# Minibinder design against Thermus thermophilus thiamine-phosphate synthase

The target is thiamine-phosphate synthase from Thermus thermophilus.

Target sequence: MLGRLYLVVTPRPGWSLEATLDRTERALAGGVEVVQLRAKDWEARPTLALGERMLALARRYGVPFFLNDRPDLAALLGADGVHLGQNDLTPEEARRFFAGMVGRSTHAPEQALRALEEGVDYLSVGPVWETPTKPGRPAAGLAYVRWAAENLGEKPWYAIGGIDLGNLDQVLEAGARRIVVVRAILDAPDPERAARALRERLYGVA

Starting binder sequence: MKTLKPIEDPIILRNDDGEIQSVVMHVEHNDEVETTLVIVLYEGNKVDPYFELVTYKDGTTELYEAESFNEETLEATIEER

The predicted pose of the binder on its target:
């Protein structure tokens, strides 16, 4: 049910709410299949304000909407899911009060295996390369992507971290079929065209 | 006015500095409701705002703003509906 092209929207310094939503809509028009809001270090009120509008936008395109880190805010919004990092509430803790889908960041095989035991709806595998989005996190590399392809079975998983059109073929060759992107779409001159190009490459493989 | 009393231990979300971001509590509800959550959001050391999220057995929800919250007792007070 979860599609192959997953966009994380990180509001950029100097972008208005409307600019952020416009770029998100262009990406959706290009064929993005999952959208997450990642408003790092924002207070609850501005996060809810942008989240409400982004959820409505995603639903107009029939695309599920995830909120990063905050299952409390995801519950208030009625988001389709929440994405949890290793230092956030555990899936068990979040599920006590949030009924949507749960995604889980993983950075090494032991975390991925734990996520399988936690019964998450999907996990991310990365970062493949270091990115400015999460500075200071060491790259897990293509070796972790290959491990995931060999070990995660039917569980949905997404390669993440520095992926763009220039390196996508390496990620696909390592066995990924689902990817998370940030800058490759969000900062592209034409987000719609960027999303379309990535999607066409993703669905051009078996 | 009525008081919404927790039925189990609250869940506390904290930021990276250990400060409370929110408190989530299941509270007492009637038989027509599946769950009622009180979600208390913090801005700094102050509660502002807080909500009652009612989920009915058919899956529909209603969201209400709570009138006050007692941090010592973990009880929210709302206008009767």
């Amino acid at each position: 049910m979860l599609g192959r092209l997953y966009l994380v929207v990180t509001p950029r310094p100097g972008w208005s709410l409307e600019a952020t939503l416009d770029r998100t809509e262009r990406a959706l028009a290009g064929g993005v299949e999952v959208v997450q809001l990642r408003a790092k270090d924002w207070e609850a009120r501005p996060t809810l304000a942008l989240g409400e509008r982004m959820l409505a936008l995603a639903r107009r395109y029939g695309v599920p909407f995830f909120l990063n880190d905050r299952p409390d805010l995801a519950a208030l919004l009625g988001a389709d899911g929440v994405h949890l990092g290793q230092n956030d509430l555990t899936p068990e803790e979040a599920r006590r009060f949030f009924a949507g889908m749960v995604g889980r960041s993983t950075h090494a095989p032991e975390q991925a295996l734990r996520a399988l035991e936690e019964g998450v709806d999907y996990l991310s595998v990365g970062p493949v390369w270091e990115t400015p989005t999460k500075p200071g996190r060491p790259a897990a590399g293509l070796a972790y992507v290959r491990w995931a392809a060999e070990n995660l079975g039917e569980k949905p998983w997404y390669a993440i971290g520095g992926i763009d059109l220039g390196n996508l073929d390496q990620v696909l060759e390592a066995g990924a079929r689902r990817i998370v992107v940030v800058r490759a779409i969000l900062d592209a001159p034409d987000p719609e065209r960027a999303a379309r190009a990535l999607r066409e490459r993703l669905y051009g493989v078996a | 006015m009525k008081t919404l009393k927790p039925i189990e231990d609250p869940i506390i979300l904290r930021n990276d500095d250990g400060e409370i971001q929110s408190v989530v509590m299941h509270v007492e509800h009637n038989d027509e409701v599946e769950t009622t959550l009180v979600i208390v959001l913090y801005e700094g050391n102050k509660v502002d705002p807080y909500f009652e999220l009612v989920t009915y057995k058919d899956g529909t929800t209603e969201l209400y703003e709570a009138e006050s919250f007692n941090e010592e007792t973990l009880e929210a007070t709302i206008e009767e509906r």

All structures and binding effects described here are computed predictions, not measurements.

## 1. V24R

The V24R mutant ranks far lower than the starting design, which remains the baseline. On binder strand 3, V24 rests against target F97, whereas with arginine there the binder cannot be placed reliably. A long, charged side chain probably fits poorly against this aromatic ring.

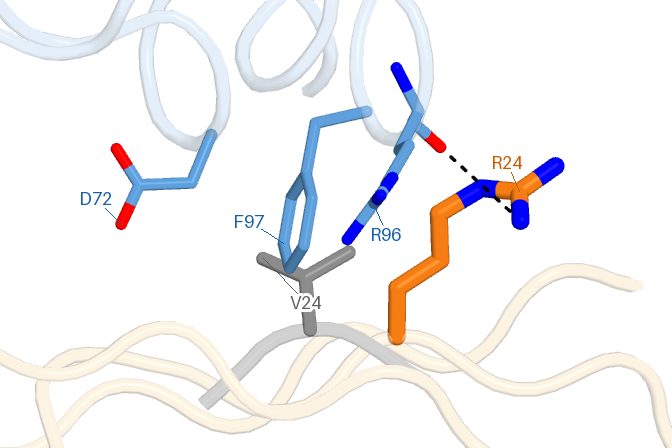
V24R, with the old side chain in gray, the new one in orange, and target D72, R96 and F97 in blue. Only one of the repeated predictions is pictured each time, with dashes for its possible hydrogen bonds; the text follows the consensus of the predictions, so the two can differ.

## 2. E43W

E43W leaves predicted affinity about the same and is not kept. Binder E43, on strand 4, only grazes the target's own E43. Tryptophan makes fuller contact, but laying a ring against a carboxylate seems to offer little.

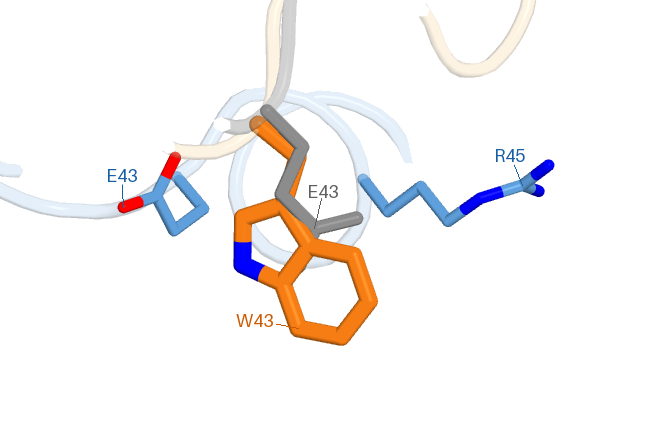
Binder mutation E43W with target E43 and R45.

## 3. V24I

With V24I, the design ranks about level with the baseline, so valine stays. Isoleucine retains target F97 and also reaches target D72. Nearby contacts shift, with binder L13 trading target P71 and D72 for R70, so gains and losses may cancel.

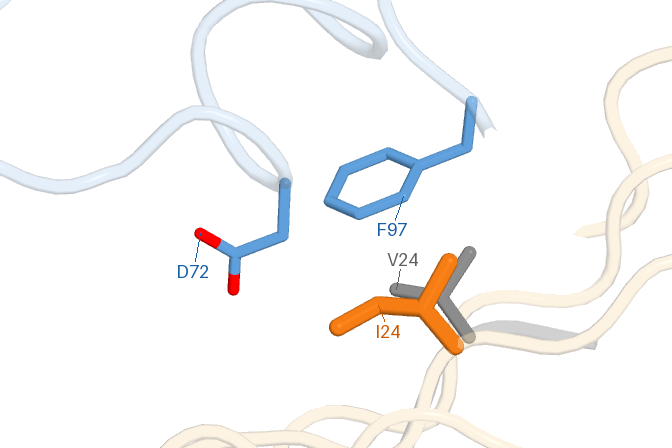
V24I with target D72 and F97.

## 4. Q21L+S22A

Q21L+S22A is predicted to bind far more weakly and is dropped. On strand 3 of the baseline, Q21 lies against target R70 and S22 hydrogen-bonds to target D72. The mutant loses both polar groups and has no dependable binding geometry, though this pair alone cannot show which loss matters.

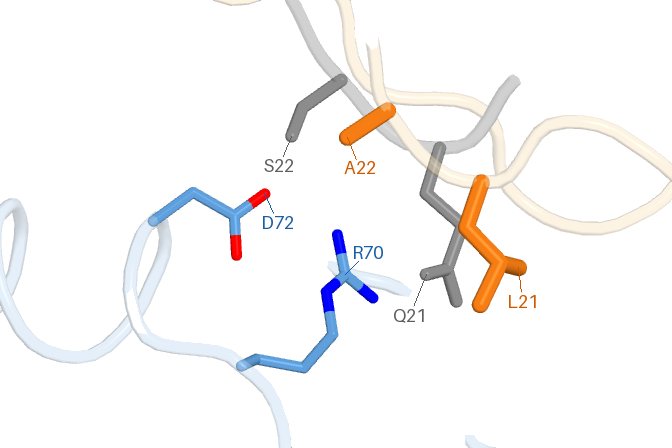
Q21L+S22A with target R70 and D72.

## 5. I39M

Predicted affinity is lower with I39M, and the baseline stands. Binder I39, on strand 4, sits against target L76, while methionine also reaches D72 and A75 on the same target helix. The wider reach does not help, perhaps because a compact, branched side chain fits better than a flexible one.

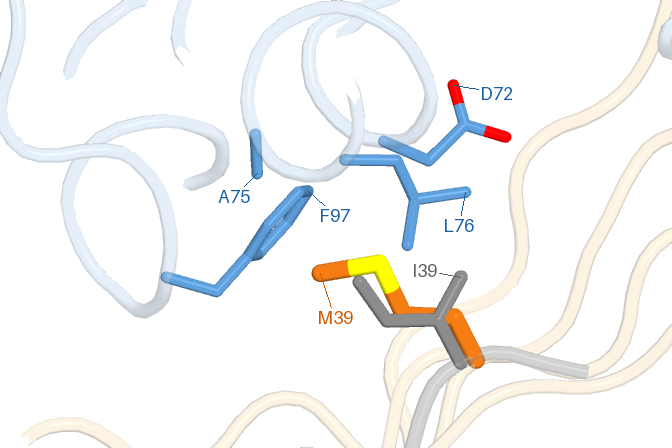
I39M with target D72, A75, L76 and F97.

## 6. Q21R

Q21R makes no clear difference to the ranking and is set aside. Like glutamine, the new arginine lies against target R70, but it brings like charges together. Any repulsion appears mild or is offset, possibly by a new contact between binder L63 and target L76.

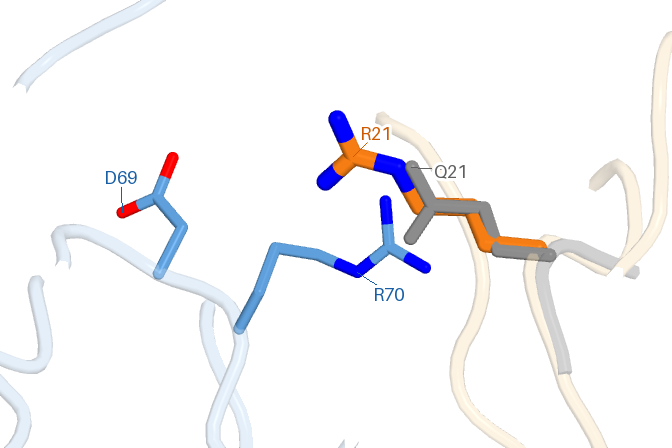
Q21R with target D69 and R70.

## 7. V24I+D48R

V24I+D48R is predicted to bind about as tightly as the baseline, which is retained. Binder I24 again touches target D72 as well as F97. On binder strand 5, the salt bridge from D48 to target R45 disappears, and R48 finds no lasting partner. Since V24I alone is neutral, that bridge looks dispensable.

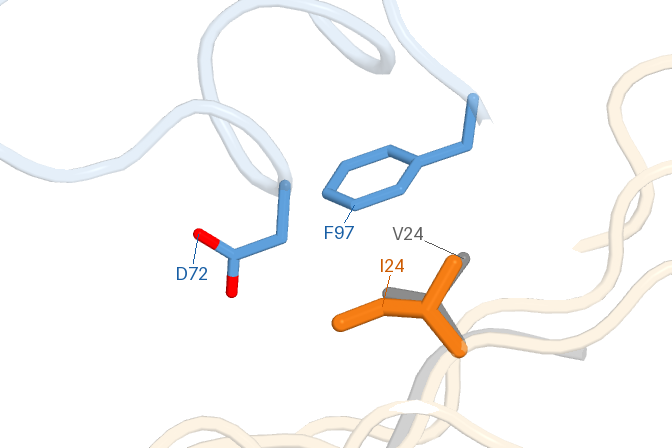
The V24I mutation with target D72 and F97.

## 8. I11T

The I11T mutant ranks slightly higher and becomes the baseline. On binder strand 2, I11 contacts target L89, R96 and F97. Threonine still meets L89 and F97 but forms a hydrogen bond with R96. Its methyl and hydroxyl groups plausibly suit this boundary between nonpolar and charged surface.

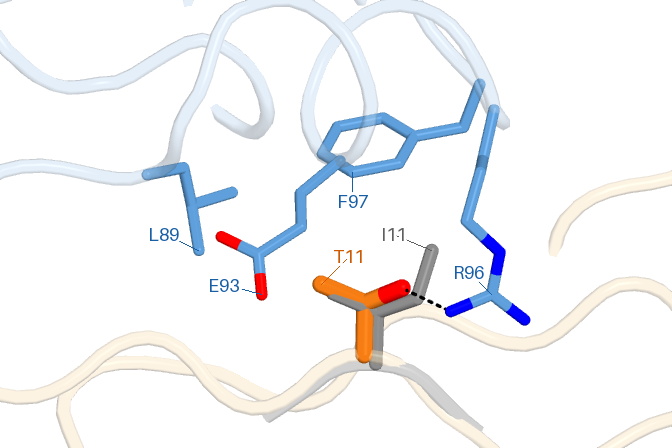
I11T with target L89, E93, R96 and F97.

## 9. Y42R

Y42R ranks lower than the new baseline and is discarded. On binder strand 4, tyrosine only brushes target E43, and arginine only brushes target E43 and A44. Neighboring contacts rearrange: binder E43 and G44 gain hydrogen bonds, while binder D48 loses its salt bridge to target R45. Mutant 7 loses that bridge without penalty, so the contacts do not clearly explain the drop.

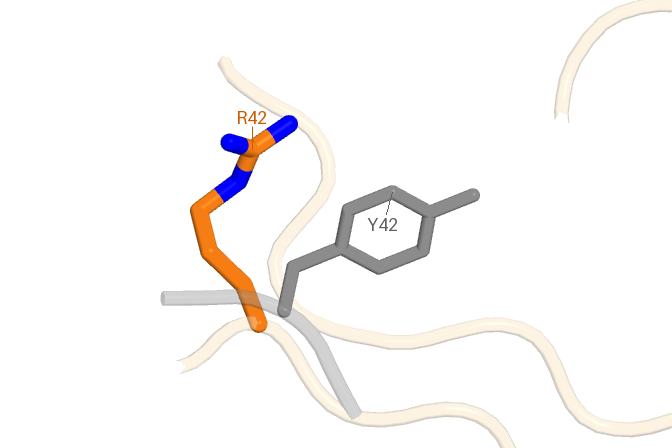
Y42R, with no target residue near enough to be drawn.

## 10. D9T+D48S

Predicted affinity is essentially unchanged by D9T+D48S, and neither mutation is kept. Binder loop residue 9 bonds to target R96 through its backbone, which threonine does too. Binder S48 replaces the salt bridge to target R45 with a hydrogen bond, and binder E43 forms its own bridge to R45, which may compensate.

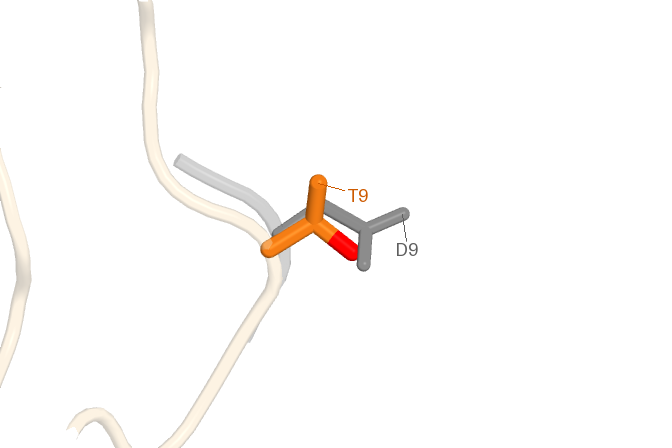
The D9T mutation, with no target residue close enough to show.

## 11. Q21Y+S22Y

For Q21Y+S22Y, predicted affinity is far lower, so the baseline holds. The original binder residues contact target R70 and D72, but the mutant's position on the target is uncertain. The two rings may crowd the interface, and tyrosine is probably too long to reproduce serine's hydrogen bond.

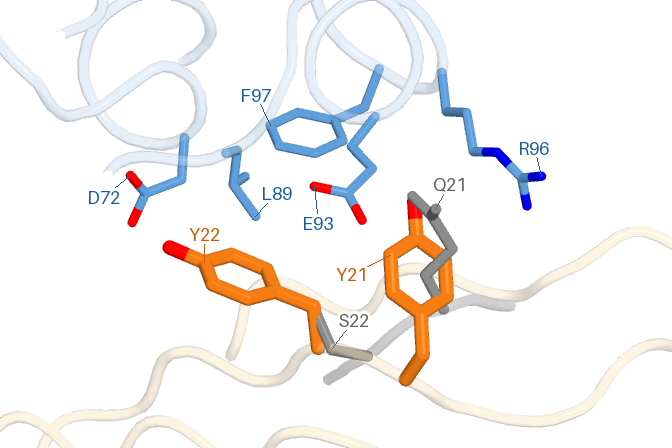
Q21Y+S22Y, with the old binder overlaid on the new pose and target D72, L89, E93, R96 and F97 drawn.

## 12. L13I+Q21L

L13I+Q21L ranks about the same as the baseline and is not carried forward. On binder strand 2, I13 preserves leucine's contacts with target P71, D72 and L89. Binder L21 lies against target R70 as glutamine does, so both sites seem to tolerate these aliphatic replacements.

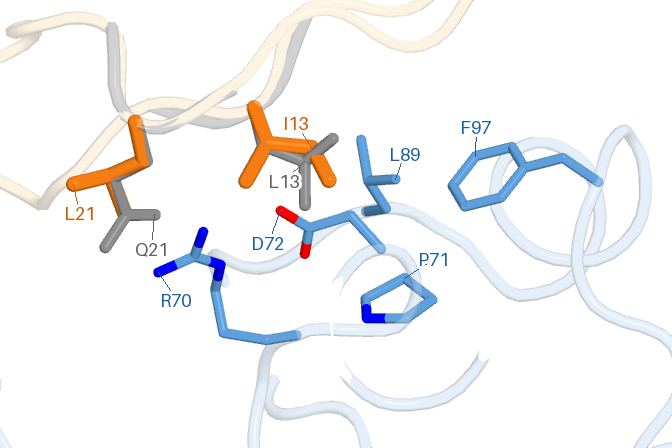
L13I+Q21L with target R70, P71, D72, L89 and F97.

## 13. Q21L+S22A

Q21L+S22A, now on the baseline containing T11, ranks far lower and is rejected again. No trustworthy complex emerges to replace the one in which binder Q21 meets target R70 and binder S22 bonds to target D72. Because mutant 12 tolerates L21, suspicion falls on the missing serine hydroxyl.

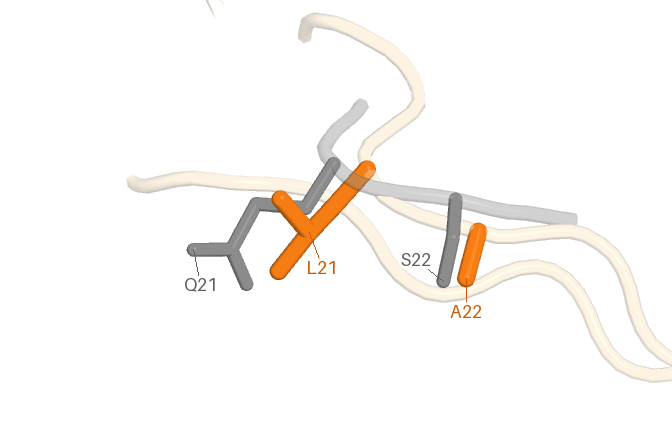
Q21L+S22A, with the old binder overlaid on the new pose and no target residue near enough to draw.

## 14. Q21L

Q21L alone has no appreciable effect on predicted affinity, and the baseline stays. Leucine maintains the contact with target R70, while binder E65 gains a salt bridge to target R45. Comparison with mutant 13 isolates S22A as the damaging mutation, most likely because alanine cannot hydrogen-bond to target D72.

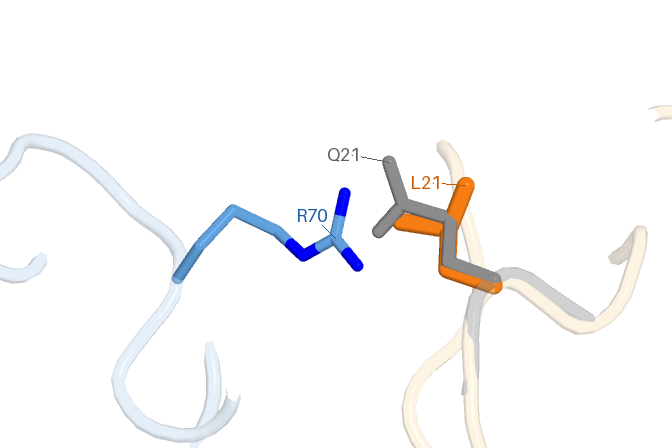
Q21L with target R70.

## 15. Q21L+N30D

Q21L+N30D is predicted to bind slightly more tightly, and both mutations enter the baseline. Binder L21 again takes over glutamine's contact with target R70, while binder loop residue 30 has no persistent target partner before or after. Since Q21L alone is neutral, the small gain seems to need N30D, but the contacts do not reveal why.

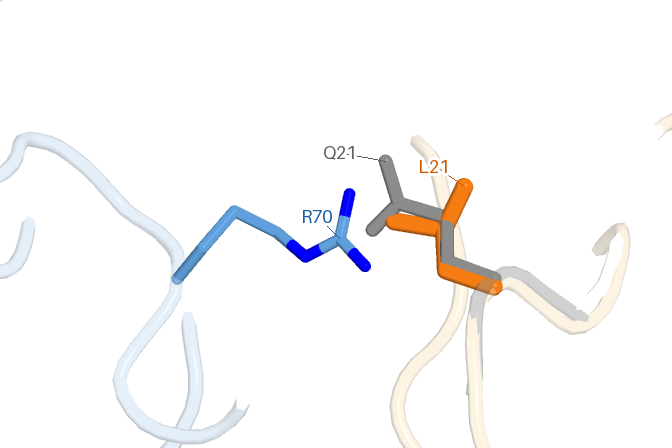
The Q21L mutation of this pair with target R70.

## 16. D16E+P49L

Predicted affinity is higher with D16E+P49L, making this mutant the baseline. In a binder loop, the salt bridge from D16 to target K40 gives way to a glancing contact from E16. On binder strand 5, P49 only skims target R45 in the preceding baseline, whereas L49 settles against it. Leucine may cover the aliphatic part of that arginine, but neither mutation is tested alone, so the gain belongs to the pair.

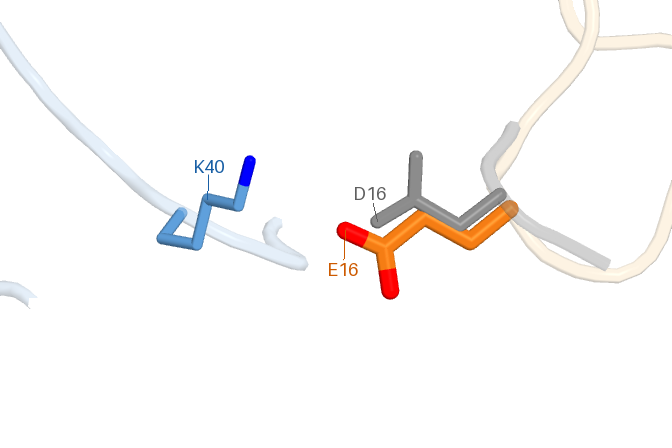
The D16E mutation with target K40.

## 17. D9N+V24I

The D9N+V24I mutant ranks roughly level with the baseline and is not adopted. Binder N9 preserves the backbone hydrogen bond to target R96. Binder I24 again adds target D72 to its F97 contact, while binder L13 exchanges target P71 and D72 for R70, much as in mutant 3.

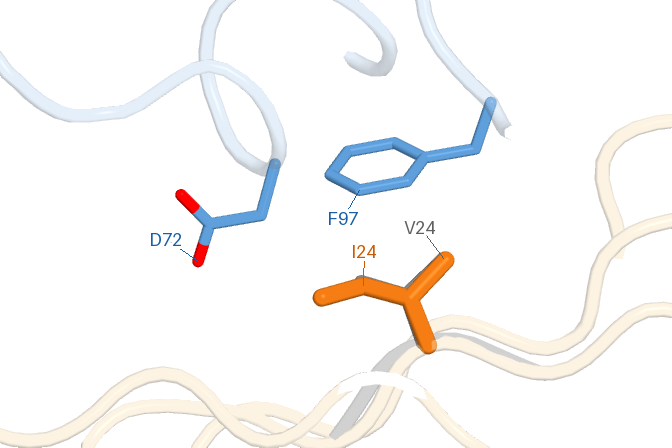
The V24I mutation of this pair with target D72 and F97.

## 18. V24M+L49I

V24M+L49I is predicted to bind more weakly, so V24 and L49 remain. Binder M24 retains target F97 and reaches D72, but binder I49 largely withdraws from target R45. Binder L13 also shifts, and binder H26 loses its hydrogen bond to the backbone of target R96, although both changes occur in neutral mutants too. Methionine's length, looser packing at position 49, or both could be responsible.

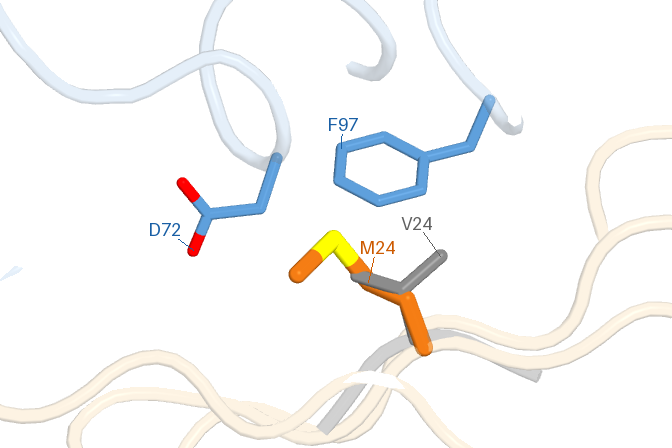
The V24M mutation with target D72 and F97.

## 19. D9Y

With D9Y, the ranking hardly moves and the baseline is unchanged. Tyrosine makes the same backbone hydrogen bond to target R96 as aspartate, while binder L63 loses contact with target L76. As with threonine and asparagine here, side-chain identity seems to matter little when the backbone makes the bond.

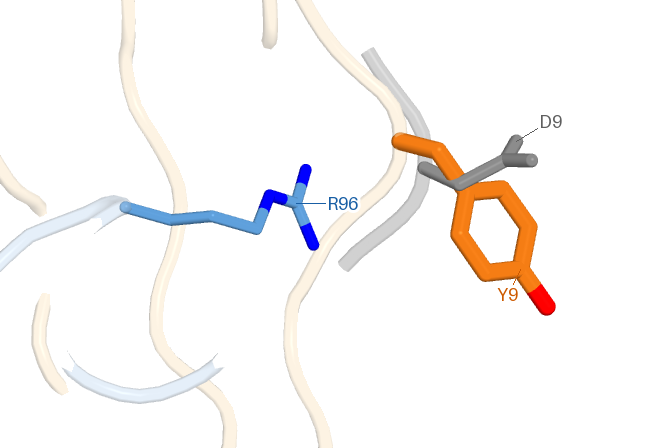
D9Y with target R96.

## The final design

The best design overall is mutant 16, which carries I11T+D16E+Q21L+N30D+P49L relative to the start. It ranks far higher than the starting design, and its interface is predicted with confidence.

Final binder sequence: MKTLKPIEDPTILRNEDGEILSVVMHVEHDDEVETTLVIVLYEGNKVDLYFELVTYKDGTTELYEAESFNEETLEATIEER

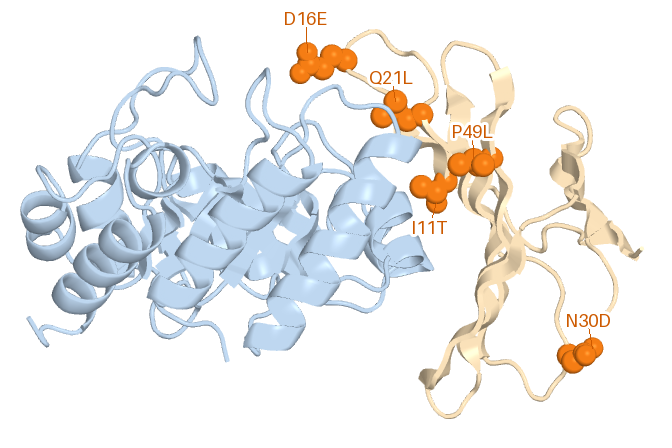
The final complex, with the target in pale blue, the binder in pale orange, and side chains that differ from the start as orange spheres.

## What this target wants from a binder

The predictions favor binder strands that lay nonpolar side chains across the target's helices. Binder V24, H26 and L37 gather around target F97, and binder I39, L41, F51 and L63 around target L76. Binder L13 covers target P71 and L89, and binder L53 meets target A75. Compact, branched residues do well: valine or isoleucine at binder position 24, and isoleucine over methionine at 39.

Among polar contacts, the predictions most clearly favor keeping binder S22, whose small side chain hydrogen-bonds to target D72. Target R96 engages binder E8, H26, the backbone of residue 9, and T11, which is slightly preferred to isoleucine. Leucine at binder position 49, against target R45, is favored in combination with E16. Binder positions 9, 21, 43 and 48 appear tolerant, and the salt bridge from 48 looks optional.

On the binder, the predictions argue against arginine at 24 or 42, alanine at 22, tyrosines at both 21 and 22, and V24M+L49I. Reaching more of the target with a larger side chain does not by itself raise predicted affinity.